# Nanobody edits against the UPF0235 protein dsmv_3240

The surface this nanobody covers on the bacterial UPF0235 protein dsmv_3240 combines a short stretch of strand, neighbouring helices and nearby loops. It offers backbone groups for hydrogen bonding, hydrophobic side chains and several charged residues.

Target sequence: MFIDEKENGITFKVFVQPRSSRNMIVGSHGDALKVKLTAPPVGGAANRMCITFFSKILGVPKSYLEIQAGHAGRTKILRVLLDEGCSDRRRIRELLKKISVQ

Starting nanobody (VHH): QLQLQESGPGLVKPSETLSLTCTVSGGSVTRPGYYWGWIRQPPGKGLEWIGHILSLVAPKYEPSLENRVTISVDTSKNQFSLKLSSVTAADTAVYYCARKRVGERSVHRGQGTLVTVSS

This is the structural model for those sequences.
Amino acid sequence: MFIDEKENGITFKVFVQPRSSRNMIVGSHGDALKVKLTAPPVGGAANRMCITFFSKILGVPKSYLEIQAGHAGRTKILRVLLDEGCSDRRRIRELLKKISVQ
Amino acid sequence: QLQLQESGPGLVKPSETLSLTCTVSGGSVTRPGYYWGWIRQPPGKGLEWIGHILSLVAPKYEPSLENRVTISVDTSKNQFSLKLSSVTAADTAVYYCARKRVGERSVHRGQGTLVTVSS
Repeated sequence: MFIDEKENGITFKVFVQPRSSRNMIVGSHGDALKVKLTAPPVGGAANRMCITFFSKILGVPKSYLEIQAGHAGRTKILRVLLDEGCSDRRRIRELLKKISVQ
Repeated sequence: QLQLQESGPGLVKPSETLSLTCTVSGGSVTRPGYYWGWIRQPPGKGLEWIGHILSLVAPKYEPSLENRVTISVDTSKNQFSLKLSSVTAADTAVYYCARKRVGERSVHRGQGTLVTVSS
């Protein structure tokens, strides 16, 4: 799985399957986390739902999350913004690692 | 204070489905960063991991059991469950539900419930 940790955040790849019956991480697609989302693939709905979904999974405010790349595609690069001294950094690193292992 | 309580039938006939529920109090099954899982101990043997779930992530199961096992969550009741189909005498064990925080070694488990598979 692609996970890239920087001083001010952690970056990972997501592959989105829209129009699903529920929101769920269901495995991998190449080096990306495969995510089912209920949103349609239009008008940024999948992007907004993707941010909300990972906010819930990681236990961080939506303002901590951004799509760095792939706004128009199914493969997206997400970044969780975490300062160097953030108390949540270790927890989020471990959670992303455990989710990424199959 | 976290409490985990197993419930369900203690006797299951061969070929039927073993079904257990874990009721969680003092914590939430939807809280991110926690595994919710099942382990068992057959008579005279060590602990065996059955499977677990992370919130919003598809369940992960012991490969030898994965064709027979389903773990699910009921968020409205703050419960999670185990179904193990097509049971045999080899499935006789004490079954424990458990919570583990991601990245930590300690495990909180219930008192356990004996399930006997017998005619």

Numbering runs sequentially along each chain, without an antibody scheme. Each candidate is made from the best design so far, the incumbent, and compared with it. Every gain, loss or unchanged result, like every structure, is computed rather than measured.

## E104->S

What does E104->S in CDR3 do to computed binding?

Prediction: It stays about level, and the starting design remains the incumbent. Neither glutamate nor serine keeps a lasting contact with the target. A close approach between two positive charges, binder R101 and target R91, disappears without evident benefit.

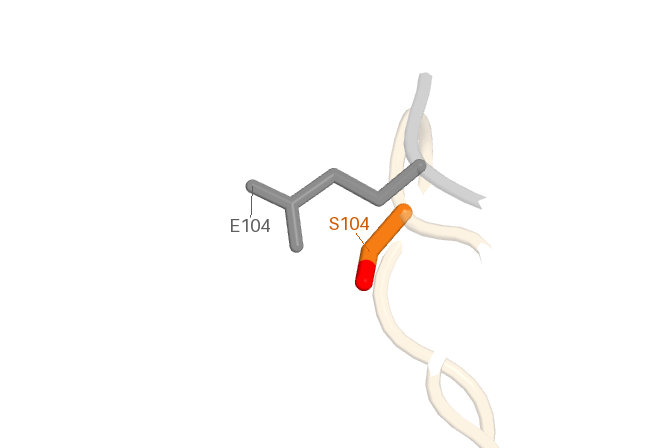
E104->S has no target residue near enough to draw; close-ups show old side chains in gray, new ones in orange and target residues in blue. Dashes in these pictures mark polar contacts in a single prediction; the discussion ignores those that don't recur across predictions.

## L56->I

How does L56->I, an exchange of isomers in CDR2, fare?

Prediction: Computed binding goes down. Binder L56 makes a backbone-to-backbone hydrogen bond with target I25 and rests against target F53 and I57, whereas the isoleucine candidate has no reliable modelled placement. Isoleucine branches closer to the backbone, which may disturb both packing and pairing.

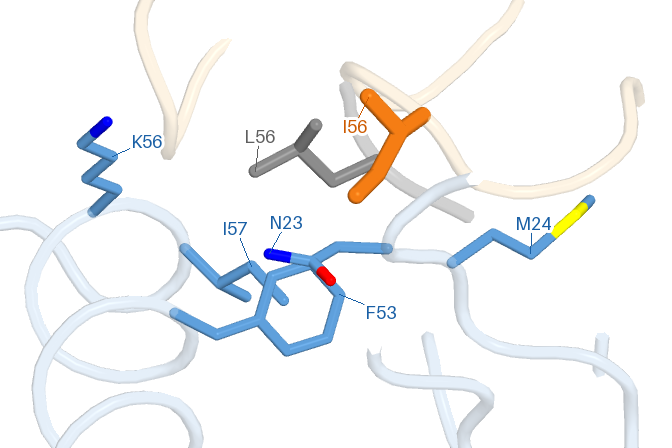
L56->I beside target N23, M24, F53, K56 and I57.

## V102->E

What follows when V102->E puts an acid in CDR3?

Prediction: The result is a predicted loss. Binder V102 lies against E94, L95 and K98 on a target helix, and with glutamate the complex becomes uncertain. Valine plausibly suits the leucine and the hydrocarbon stems of the charged residues, while an acid could repel target E94.

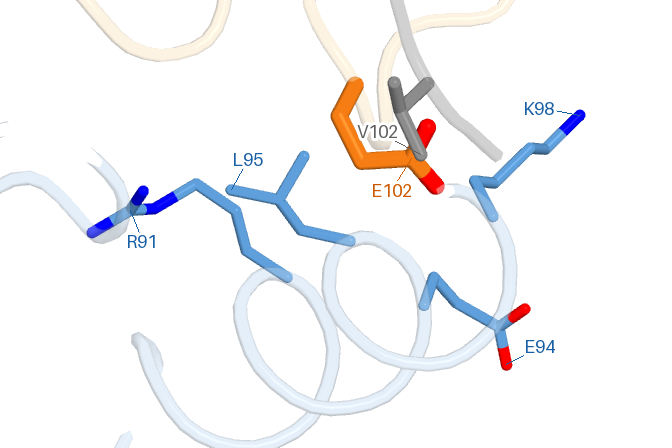
V102->E with target R91, E94, L95 and K98.

## V57->D/R101->E

What is the joint effect of V57->D/R101->E, in CDR2 and CDR3?

Prediction: By the model, this candidate is less likely to bind, and its placement is unreliable. Binder V57 touches the hydrophobic target residues I25 and I99, while binder R101 sits near target R91. Burying aspartate may cost more than reversing the arginine's charge returns, but the two effects cannot be separated here.

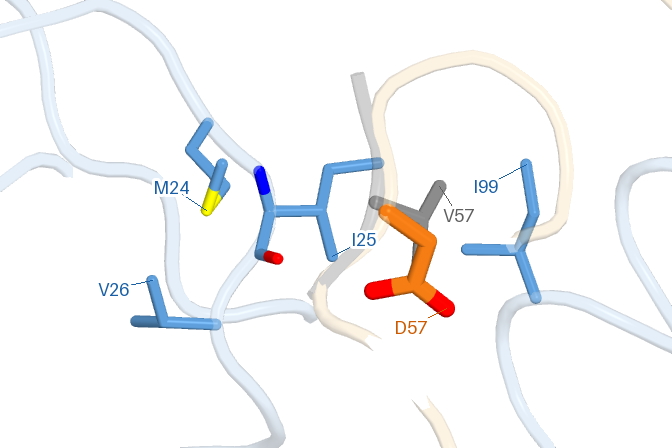
V57->D, overlaid on the incumbent's pose, with target M24, I25, V26 and I99.

## Y35->H/A58->L

How does Y35->H/A58->L, spanning CDR1 and CDR2, compare with the incumbent?

Prediction: Computed binding falls, and no dependable pose emerges. In the incumbent, Y35 leans on target K98, while A58 touches target M24 and pairs its backbone with target I25. Histidine offers a smaller ring and leucine might crowd the strand; either or both could be responsible.

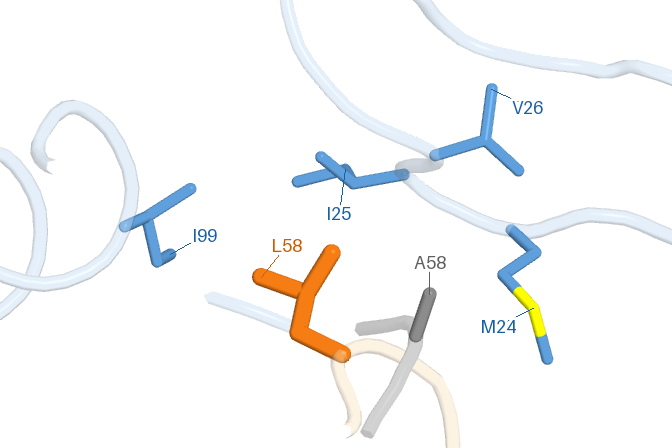
A58->L, superimposed on the incumbent's pose, with target M24, I25, V26 and I99.

## G103->D

What happens when G103->D gives a CDR3 glycine a side chain?

Prediction: Computed binding goes up, and this candidate becomes the incumbent. Glycine only grazes target E94. Aspartate packs against target R91 and E94 and makes a hydrogen bond, involving backbone, with target R90. The added surface probably helps, and a negative charge should suit a site beside two arginines.

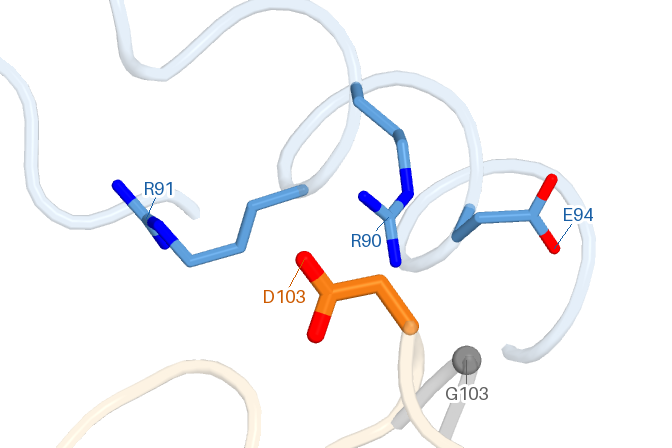
G103->D beside target R90, R91 and E94.

## P32->Y

Which way does P32->Y in CDR1 move computed binding?

Prediction: It drops sharply. Binder P32 sits against G59 in a target loop, and the tyrosine candidate cannot be placed with confidence. Packing against glycine means approaching the target's backbone closely, so there may be too little room for an aromatic ring.

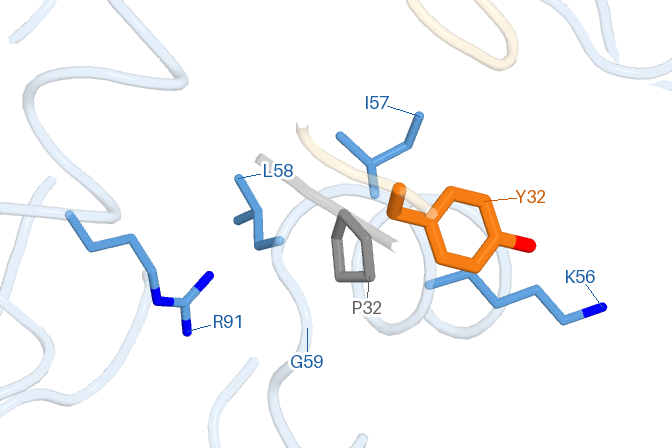
P32->Y with target K56, I57, L58, G59 and R91.

## L56->V

What comes of shortening a CDR2 side chain with L56->V?

Prediction: A large predicted loss follows. Leucine's backbone bond to target I25 and its packing on target F53 and I57 give way to an uncertain pose. Valine shares isoleucine's early branch and is smaller, suggesting that this site needs reach and shape as well as hydrophobicity.

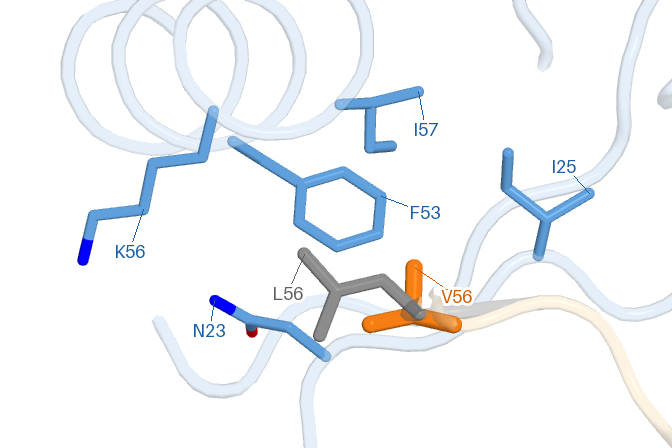
L56->V near target N23, I25, F53, K56 and I57.

## P32->S

How does the design respond to P32->S in CDR1?

Prediction: It shows a predicted gain, and S32 is carried forward with D103. Where proline simply touches target G59, serine hydrogen-bonds to the backbone of target I57, L58 and G59, and also to target R91. A small hydroxyl-bearing side chain seems able to satisfy polar groups in a space too tight for tyrosine.

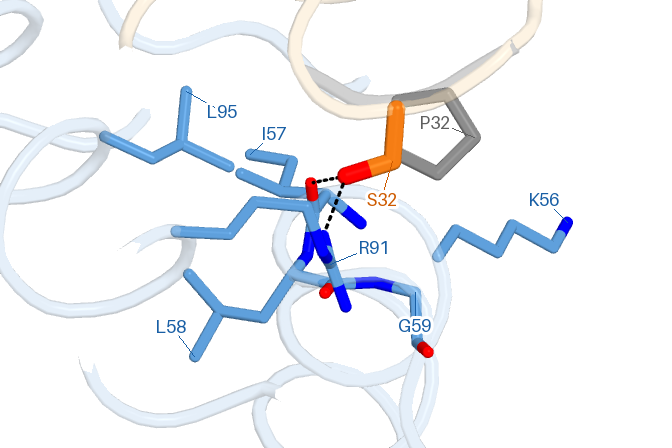
P32->S among target K56, I57, L58, G59, R91 and L95.

## L56->I/R101->E

What does L56->I/R101->E, in CDR2 and CDR3, produce?

Prediction: The model makes this candidate far less likely to bind. In the incumbent, L56 engages target I25, F53 and I57, and R101 just brushes target R91; the candidate finds no trustworthy pose. Isoleucine alone is unfavorable in the starting design, making it a suspect, but glutamate's share is unknown.

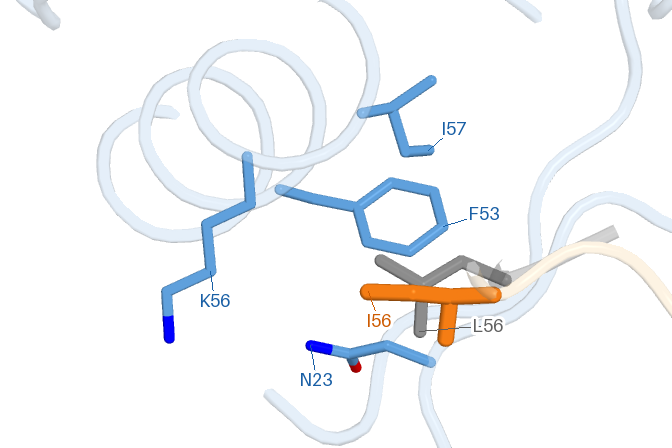
L56->I with target N23, F53, K56 and I57.

## A58->I

What is the effect of enlarging a CDR2 alanine with A58->I?

Prediction: Computed binding goes down steeply. Binder A58 pairs with the backbone of target I25 and has a backbone hydrogen bond to target Q102. With isoleucine the arrangement is uncertain. Bulk may hold the paired backbones apart, an inference that also fits the earlier candidate containing A58->L.

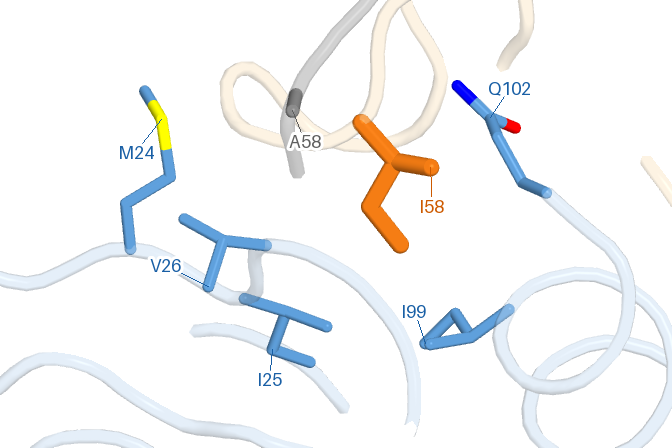
A58->I, laid onto the incumbent's pose, with target M24, I25, V26, I99 and Q102.

## K100->G

What results when K100->G removes a CDR3 side chain?

Prediction: The candidate is more likely to bind, by the model, and takes over as incumbent. Neither residue has a steady target contact, so the effect appears indirect. Binder H52 now meets target K98, and binder V102 gains packing on target E94 and K98. Meanwhile, binder L54, V57 and D103 lose packing on target L95, Q102 and R91, respectively. Glycine may let the loop settle differently, though these mixed changes do not establish why it helps.

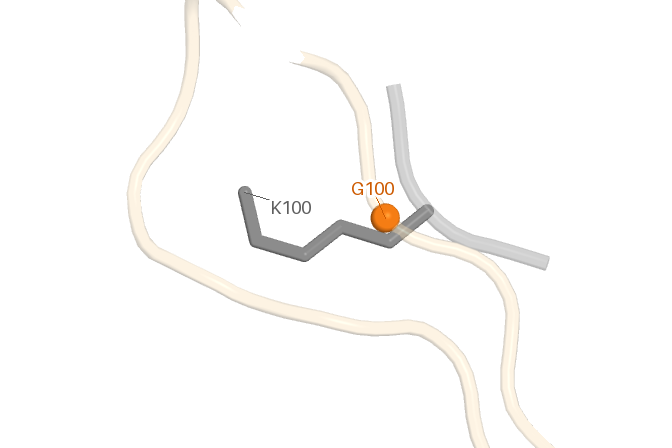
K100->G, with no target residue close enough to show.

## Y35->W/S55->H

Where does Y35->W/S55->H, in CDR1 and CDR2, leave the design?

Prediction: Computed binding rises, and both edits join the incumbent. Tryptophan keeps tyrosine's contact with target K98, and histidine lightly touches target I57 where serine has no lasting partner. Binder D103 also regains its packing on target R91. A broader ring may cover the lysine's stem better, but neither edit can be credited alone.

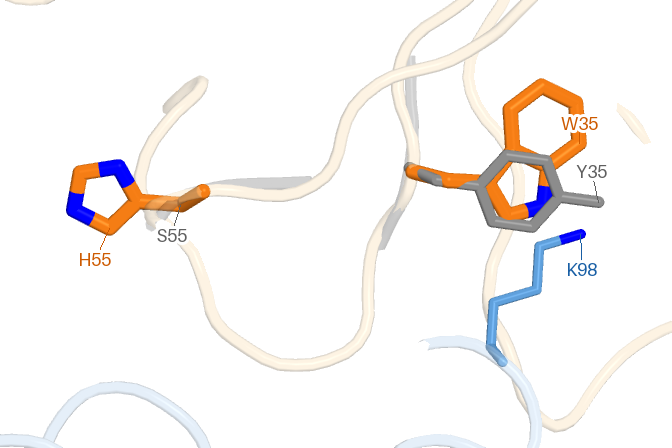
Y35->W/S55->H shown with target K98.

## L56->K

How does a long, charged side chain fare in CDR2 with L56->K?

Prediction: This is a predicted loss. The new lysine keeps the backbone bond to target I25 and the packing on target F53 and I57, but lacks leucine's contact with the target's own K56. Binder A58 picks up target V26. An unbranched stem may imitate leucine well enough to hold the pose, while its charge sits poorly beside hydrophobic residues and another lysine.

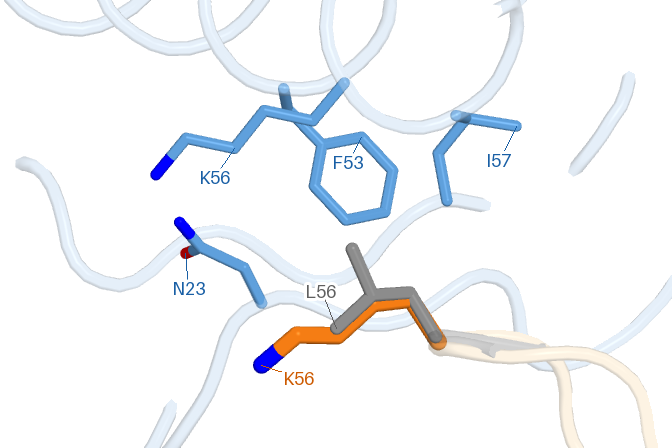
Binder edit L56->K beside target N23, F53, K56 and I57.

## V57->E

What does V57->E in CDR2 do?

Prediction: It brings a large predicted loss. Valine nestles against target I25 and I99, whereas the glutamate candidate has no convincing placement. These isoleucines offer a carboxylate nothing to replace the water it would shed, a likely explanation that also fits the candidate containing V57->D.

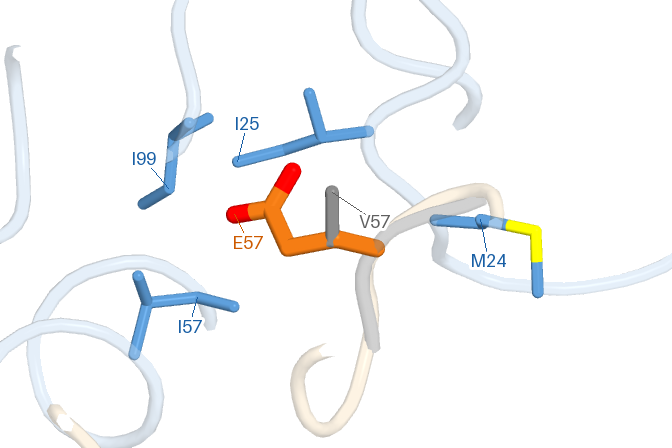
V57->E, overlaid on the incumbent's pose, with target M24, I25, I57 and I99.

## K60->R

How does K60->R, which keeps the charge at this CDR2 position, compare?

Prediction: Computed binding is essentially unchanged, so the incumbent keeps lysine. Binder K60 rests on target Q102; arginine instead packs against target V101 and hydrogen-bonds to its backbone. The two ways of meeting the end of the target chain appear roughly equivalent.

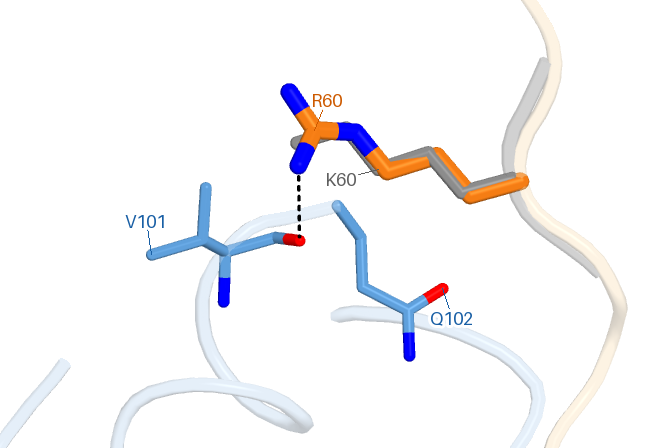
K60->R beside target V101 and Q102.

## G33->K

What happens when G33->K adds a side chain in CDR1?

Prediction: Binding becomes much less likely, by the model. Glycine only skims target L95, while lysine packs against target R91 and binder A58 gains target V26. However, binder S32 loses its hydrogen bonds to target R91 and to the backbone of target L58 and G59. Lysine probably disrupts that network while bringing like charges together.

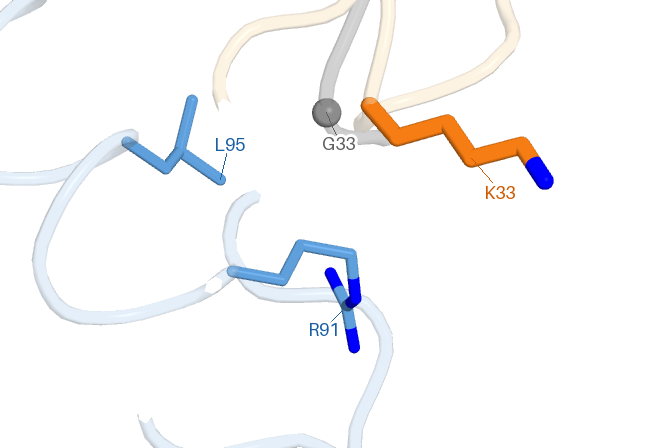
G33->K with target R91 and L95.

## V57->L

What difference does one more carbon make in CDR2 with V57->L?

Prediction: Computed binding falls a long way. Leucine retains valine's contacts with target I25 and I99 and adds target Q102, while binder H52 loses target K98. The larger side chain may shift CDR2, but the contacts do not explain so large an effect.

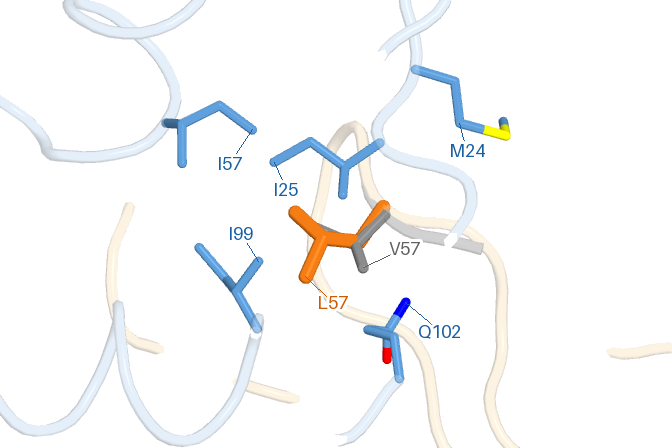
V57->L among target M24, I25, I57, I99 and Q102.

## What this target wants from a binder

The best design overall carries P32->S/Y35->W/S55->H/K100->G/G103->D. It shows a large predicted gain over the start and has a confidently modelled interface.

Final sequence: QLQLQESGPGLVKPSETLSLTCTVSGGSVTRSGYWWGWIRQPPGKGLEWIGHILHLVAPKYEPSLENRVTISVDTSKNQFSLKLSSVTAADTAVYYCARGRVDERSVHRGQGTLVTVSS

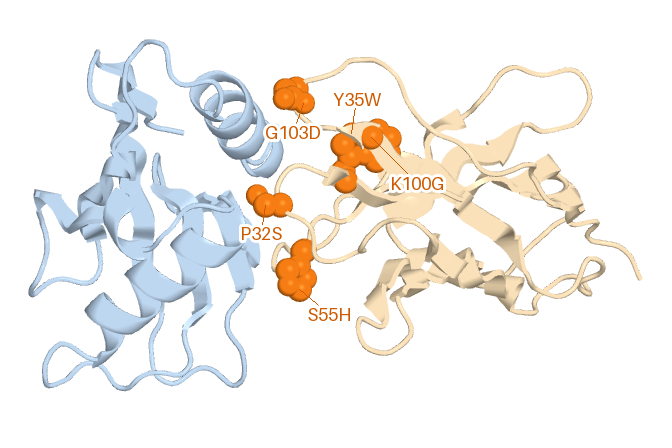
The whole final complex, with the target in pale blue, the binder in pale orange and side chains that differ from the start as orange spheres.

The predictions favor a closely fitted CDR2, with binder positions 56 and 58 pairing backbones with target I25. They prefer leucine at 56 against target F53, K56 and I57, valine at 57 against target I25 and I99, and a small alanine at 58. Binder position 60 accepts lysine or arginine.

In CDR1, they favor serine at 32 for hydrogen bonds to target R91 and the backbone around target G59, with glycine beside it at 33. Binder W35, assessed only together with H55, joins H52 and L54 around target K98. In CDR3, they favor glycine at 100, hydrophobic valine at 102 against target E94, L95 and K98, and aspartate at 103 beside target R90 and R91.

On the binder, the predictions argue against acids at 57 or 102, early branching or positive charge at 56, and added bulk at 32, 33, 57 or 58. Even exchanges among similar hydrophobic residues in CDR2 can bring large predicted losses, so shape appears to matter as much as chemical class.